# Side-chain replacements in a minibinder against a Corynebacterium N-acetyltransferase

The site considered on this Corynebacterium N-acetyltransferase poses a mixed chemical problem. It combines the N-terminal strand with a neighbouring helix and a glycine-rich loop, so that hydrophobic side chains lie close to polar groups. A binder must cover the former without stranding the latter, which give up hydrogen bonds to water when buried.

Target sequence: MTMLIRLALASDAPALARIRNWAAEESTALFDNTPVTVANRTRWLAEEPVVFVADVDGEVIGYASYGPFRVLTGYRHTVENSVYVLPGNQGAGIGTGLLQTLIAHAEANPDVHRMVVWIESTNEASLALHRRHGFEEKGRLTEVGYKCGRWLDVTILERAC

Starting 63-residue minibinder: MRRFFDFLDSDELKRYAEEAKKNGDVFRFTARDDDGESEYEIRFERDENGRVIGYRLTRRPLR

Folding the sequences together gives this model.
């Protein structure tokens, strides 16, 4: 068995779309119900975002990325991250490999000062993952999301870079 | 029970990357996991500034 953690390539766009669409359509991990096309992810990759993929035995089954926290220039040194792993592969340490590598990249990036994450508050696996990697809870927003027929809280965590 | 990725916390990854420099960016070890003992190999990838930008982890169960 071989796991490869690497920067995303343009050829990963189909897998990135598939994973994001799973998150959008079949989970509360992303508060967006609108699927994206392969072309959408191709355009995203052409903007050269920081994206790492987890390739397990030739199949991309997860990714992690970071990008701008907010558009106003005073926030330019703060990034937000996302980590997604397809079902059936969670709990195998793939999220750990993705997040560790993403953080190491951010720590080496002189433009990045802080990393923030927004996690649906019942997602105990993601909360635990981020806490193990130095993220501290800074707030909870009550019922700001609506998905899967219910109101959803968001927990906000951050760490230094 | 320890998973094959448990050794990948941030401090361990940095240490292994430094040690791998002495062996062509490869670090090898044996460890016990849920299926018994396995042989692990980590091959690091670096950019032009020497920064680690990825790795390949291979696990081979021992018989």

All structures and outcomes here come from computed predictions of the interface, not from measurements of affinity. The starting design cannot be placed reliably on the target. Each mutant is made from the running best and compared with it, and all replacements are in the binder.

## G54Y

G54Y is predicted to be deleterious. It puts a large aromatic side chain on the binder's third strand, but neither version docks convincingly, so contacts offer no explanation.

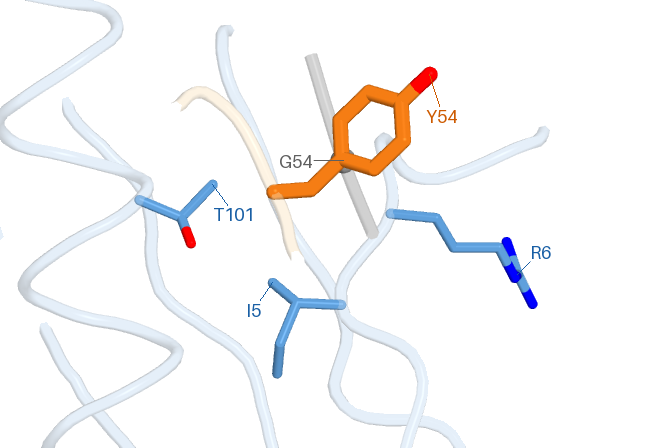
G54Y near target Ile5, Arg6 and Thr101, with the old side chain gray, the new one orange and target residues blue. These views use one predicted model apiece and draw its polar contacts as dashes; a bond that most other predictions lack is treated as absent in the text.

## Y55L/L57M

The pair Y55L/L57M is predicted to be neutral. With aliphatic side chains at both third-strand positions, the binding mode remains unresolved, and the starting design stays the running best.

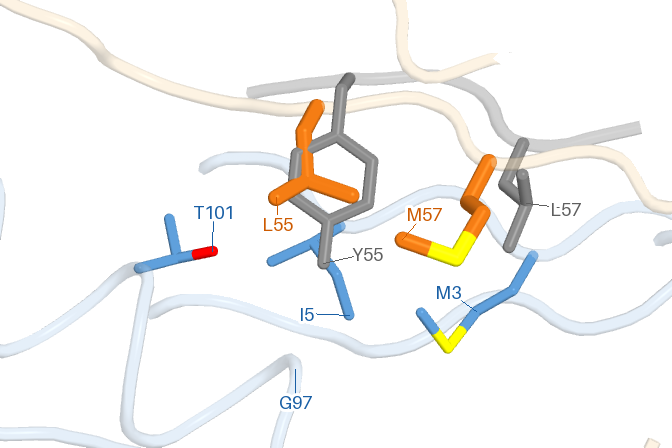
Y55L/L57M with target Met3, Ile5, Gly97 and Thr101.

## D9T/I53L

D9T/I53L is predicted to be beneficial and becomes the running best. A defined complex now emerges. The backbone of binder Thr9, in a loop, hydrogen-bonds to target Gln100, while Leu53 on the third strand grazes target Ile5, Arg6, Leu7, Phe52 and Thr101. Either removing a charge or reshaping a hydrophobic side chain could be responsible.

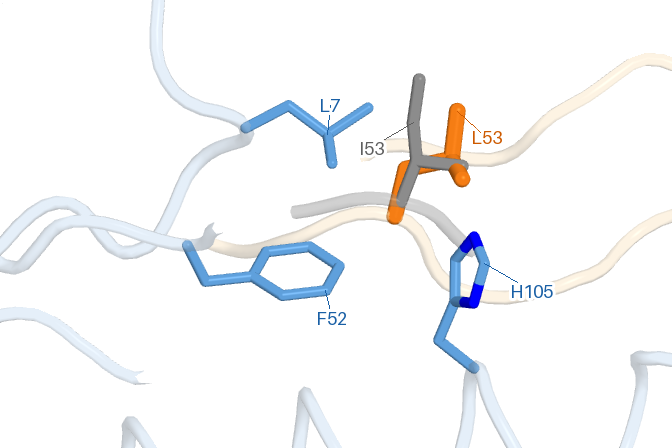
I53L with target Leu7, Phe52 and His105.

## Y55F

Y55F is predicted to be strongly beneficial and is carried forward. Binder Tyr55 already rests against target Met3 and Ile5 and pairs with the Ile5 backbone. Phe55 preserves this arrangement and also reaches Gly97 on the target helix; elsewhere, binder Met1 meets target Gly88. Losing the hydroxyl probably lets the ring settle between strand and helix, where glycine leaves room, without burying a polar group.

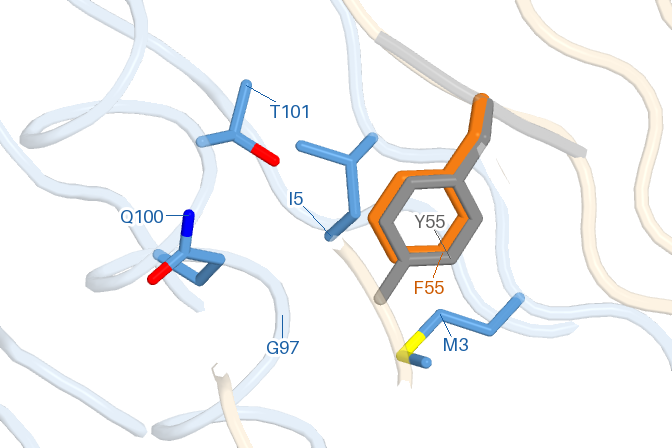
Y55F with target Met3, Ile5, Gly97, Gln100 and Thr101.

## R56Y

The prediction for R56Y is strongly deleterious. Binder Arg56, on the third strand, lies across target Thr2 and Leu4, whereas the tyrosine mutant has no dependable placement. A rigid ring may be a poor substitute for a flexible, charged side chain here.

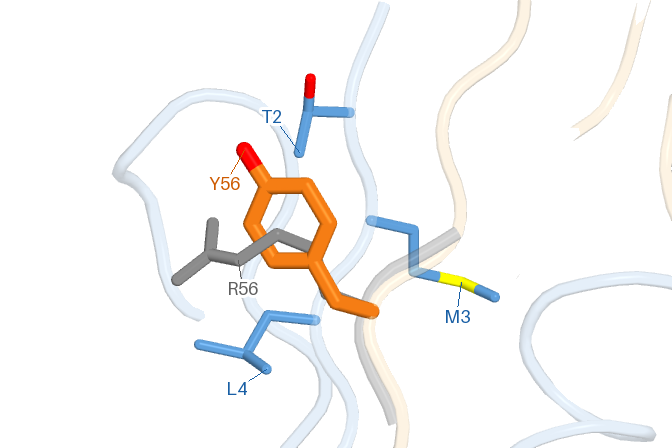
R56Y with target Thr2, Met3 and Leu4.

## S10N

S10N is predicted to be strongly deleterious. Ser10, in the binder's first helix, nestles against target Gln100 and His133. Asn10 still touches His133 and forms hydrogen bonds through its backbone to Gln100 and through its side chain to the backbone of target Arg132. However, the binder's N-terminal residues exchange partners, with Phe5 leaving target Met1 for Val56 and Ile94. The larger side chain may displace this end of the binder.

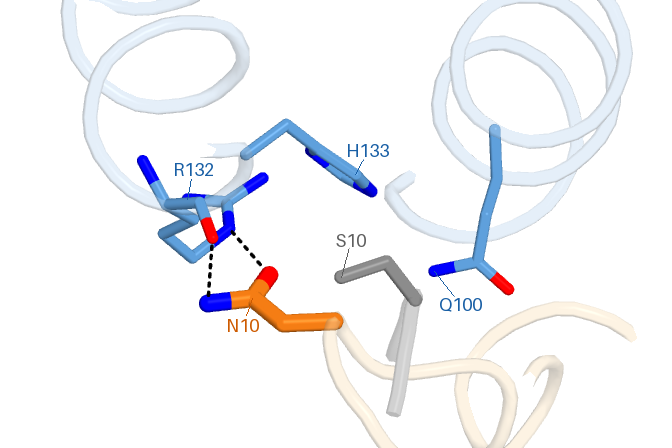
S10N with target Gln100, Arg132 and His133.

## R51F

Making R51F is predicted to be deleterious. From a binder loop, Arg51 hydrogen-bonds to target His105 and leans against both it and Ala108. Phenylalanine keeps only Ala108, suggesting that the ring does not compensate for the lost polar interaction.

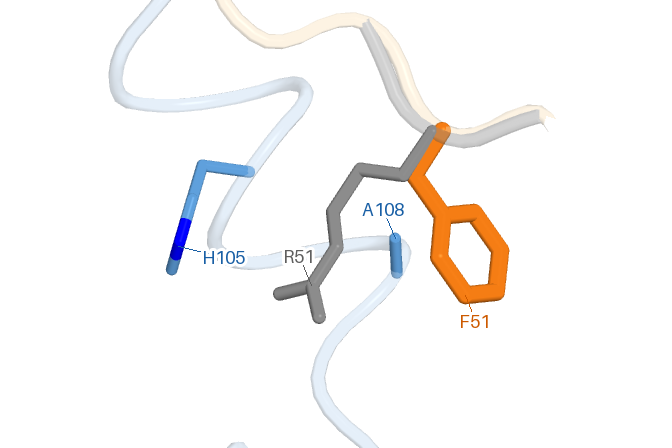
R51F with target His105 and Ala108.

## D6G/L8Y

Together, D6G/L8Y is predicted to be deleterious. In the binder's N-terminal loop, Gly6 gives up the faint contact of Asp6 with target Gly91, Ala92 and Gly93. Leu8 sits against target Thr96, whereas Tyr8 bonds to it through the backbone and also touches and hydrogen-bonds to target Arg132. Neighbouring contacts shift, and binder Thr58 loses its hydrogen bond to target Thr2. Either added flexibility or added bulk could underlie the result.

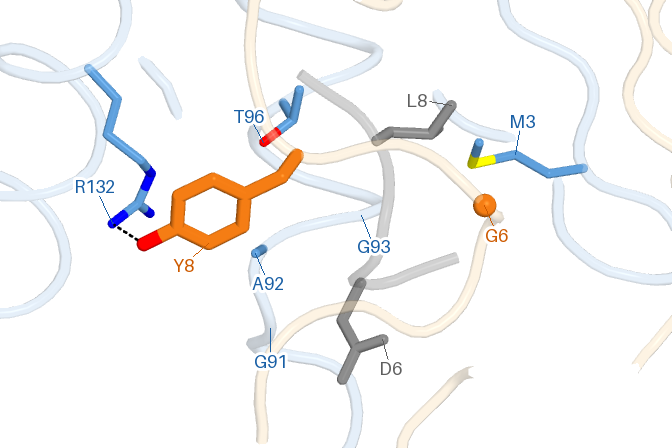
D6G/L8Y with target Met3, Gly91, Ala92, Gly93, Thr96 and Arg132.

## F5A/R59N

F5A/R59N is predicted to have a deleterious effect. Binder Phe5, in the same loop, covers target Met1, Met3 and Gly93, but alanine reaches only Gly93. On the third strand, Asn59 retains the backbone pairing of Arg59 with target Met1 and adds a side-chain hydrogen bond to that backbone. Lost hydrophobic coverage is a plausible cause, although neither replacement is tested alone.

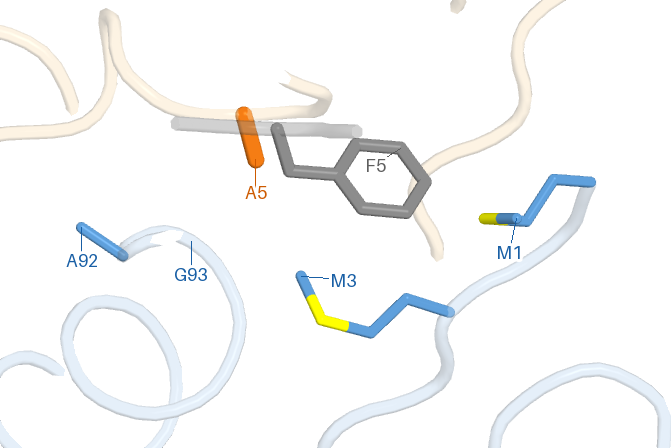
F5A with target Met1, Met3, Ala92 and Gly93.

## R51Y/F55V

Combining R51Y/F55V is predicted to be strongly deleterious. It removes both the binder arginine that engages target His105 and Ala108 and the ring that spans target Met3, Ile5 and Gly97, and the binder no longer docks reliably. Valine may be too short to bridge strand and helix, but Tyr51 could also contribute.

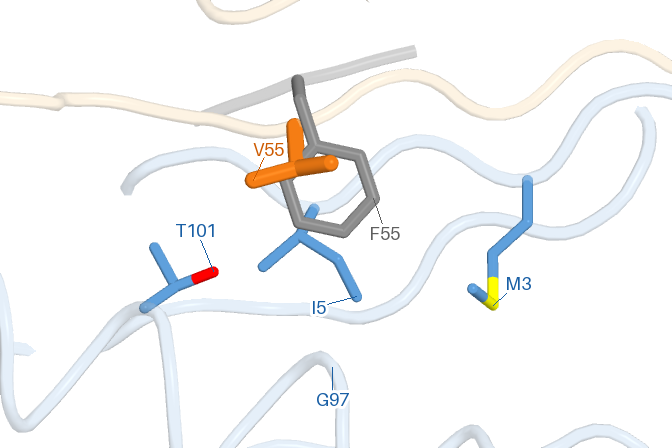
F55V with target Met3, Ile5, Gly97 and Thr101.

## F4S

F4S is predicted to be neutral and is not retained. Binder Phe4, in the N-terminal loop, touches target Met1, while serine has no consistent partner, so this ring appears dispensable. The contact between binder Met1 and target Gly88 also disappears, which makes its loss a weak explanation for other mutants' outcomes.

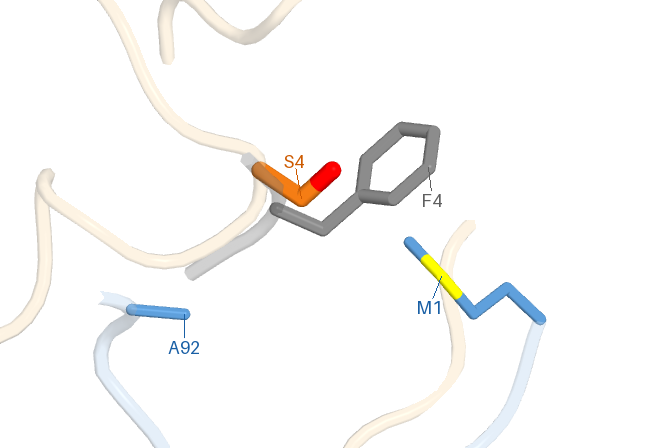
F4S with target Met1 and Ala92.

## S10D

For S10D, the predicted effect is strongly deleterious. Binder Asp10 keeps serine's contacts with target Gln100 and His133 and adds a backbone hydrogen bond to Gln100, while binder Arg3 leaves target Gly91. Since uncharged asparagine also fares badly, size or shape is a likelier common cause than charge.

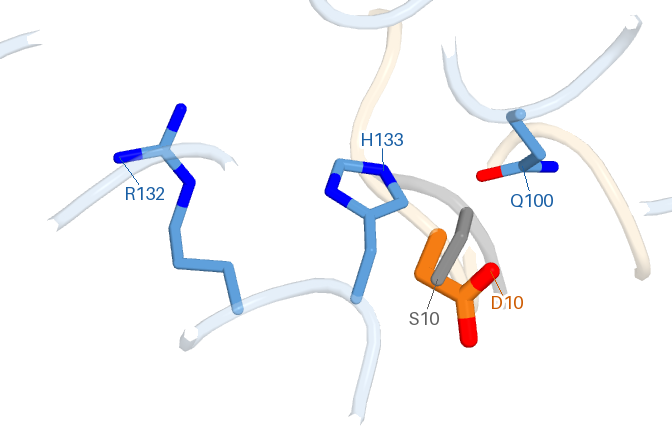
S10D with target Gln100, Arg132 and His133.

## R56M

R56M is predicted to be strongly deleterious. Binder Met56 touches target Thr2 and Leu4 just as arginine does, although binder Met1, Arg3 and Phe4 lose contacts. The local packing does not explain the outcome. Because methionine is flexible, rigidity cannot account for both replacements here; their shared loss of the charged guanidinium group might.

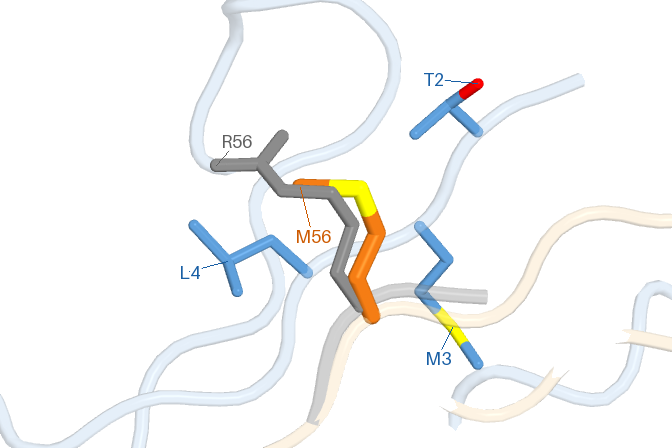
R56M with target Thr2, Met3 and Leu4.

## D6S

The replacement D6S is predicted to be beneficial and joins the running best. Like aspartate, binder Ser6 only brushes target Gly91, Ala92 and Gly93, so the contacts do not reveal why. An uncharged side chain may be easier to accommodate beside this loop's backbone carbonyls.

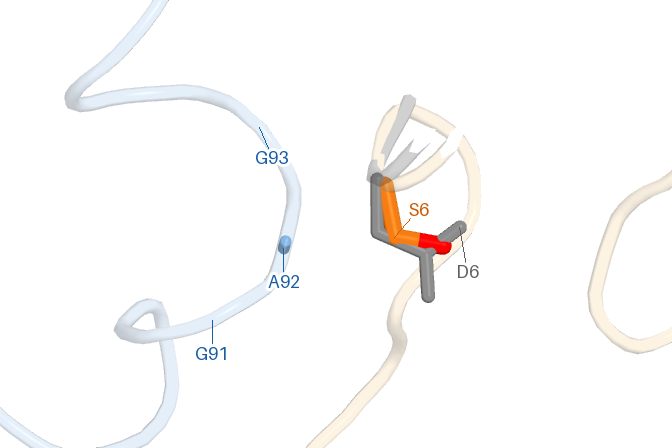
D6S with target Gly91, Ala92 and Gly93.

## E45F/R51V

E45F/R51V is predicted to be beneficial, and both replacements are kept. On the binder's second strand, Glu45 has no lasting partner, whereas Phe45 meets target Leu4. In the running best, binder Arg51 now touches only target Ala108, a contact that valine preserves. Binder Leu53 also settles against target Leu7. A broader hydrophobic interface could explain the gain, but neither replacement can be credited separately.

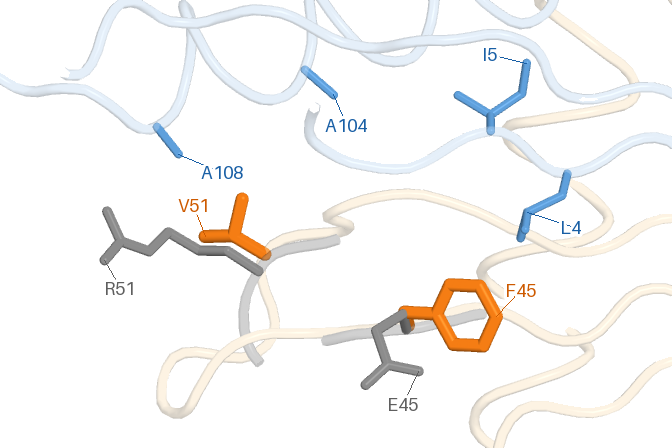
E45F/R51V with target Leu4, Ile5, Ala104 and Ala108.

## K22A

K22A is predicted to be neutral, leaving the running best unchanged. Neither lysine nor alanine at this position in the binder's first helix engages the target, consistent with a location outside the interface.

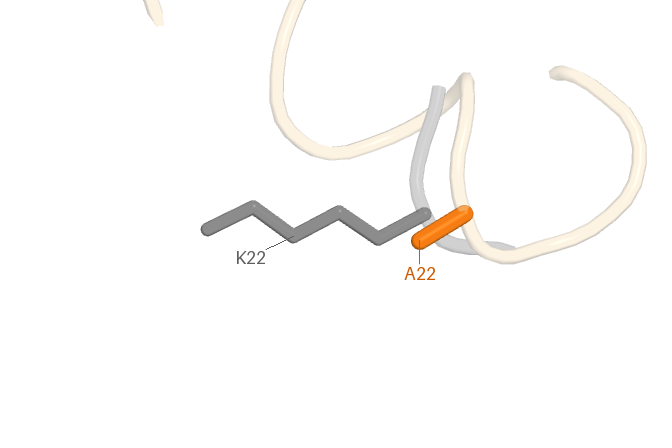
K22A, with no target residue close enough to be drawn.

## The resulting design and what the target favors

The best design overall carries D6S/D9T/E45F/R51V/I53L/Y55F. It has a confidently modelled interface and is predicted to be a large improvement on the start.

Final sequence: MRRFFSFLTSDELKRYAEEAKKNGDVFRFTARDDDGESEYEIRFFRDENGVVLGFRLTRRPLR

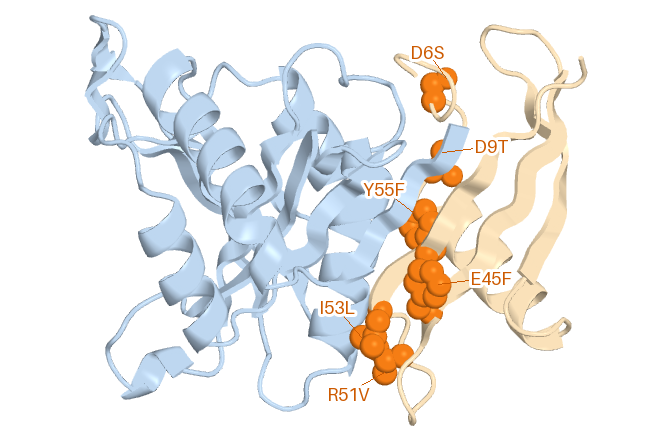
The final complex, with the target pale blue, the binder pale orange and side chains that differ from the start shown as orange spheres.

The predictions favor a binder that extends the target's sheet, with the backbones of binder Phe55, Leu57 and Arg59 pairing with target Ile5, Met3 and Met1. Position 55 is best served by phenylalanine, whose nonpolar ring bridges target Met3, Ile5 and Gly97. Hydrophobic support comes from binder Phe5 against target Met1 and Met3, Phe45 against Leu4, Leu53 against Leu7 and Val51 against Ala108, although their individual contributions are not isolated.

The favored polar binder residues are Arg56 over target Thr2 and Leu4, a small Ser10 against target Gln100 and His133, and an uncharged Ser6 beside the glycine-rich loop. Binder Leu13 and Lys14 also lie against target Gln100, while positions 4 and 22 appear tolerant. The predictions argue against a hydroxyl on the ring at 55, asparagine or aspartate at 10, tyrosine or methionine at 56, and phenylalanine at 51. Extra hydrogen bonds alone do not ensure a better predicted interface at this site.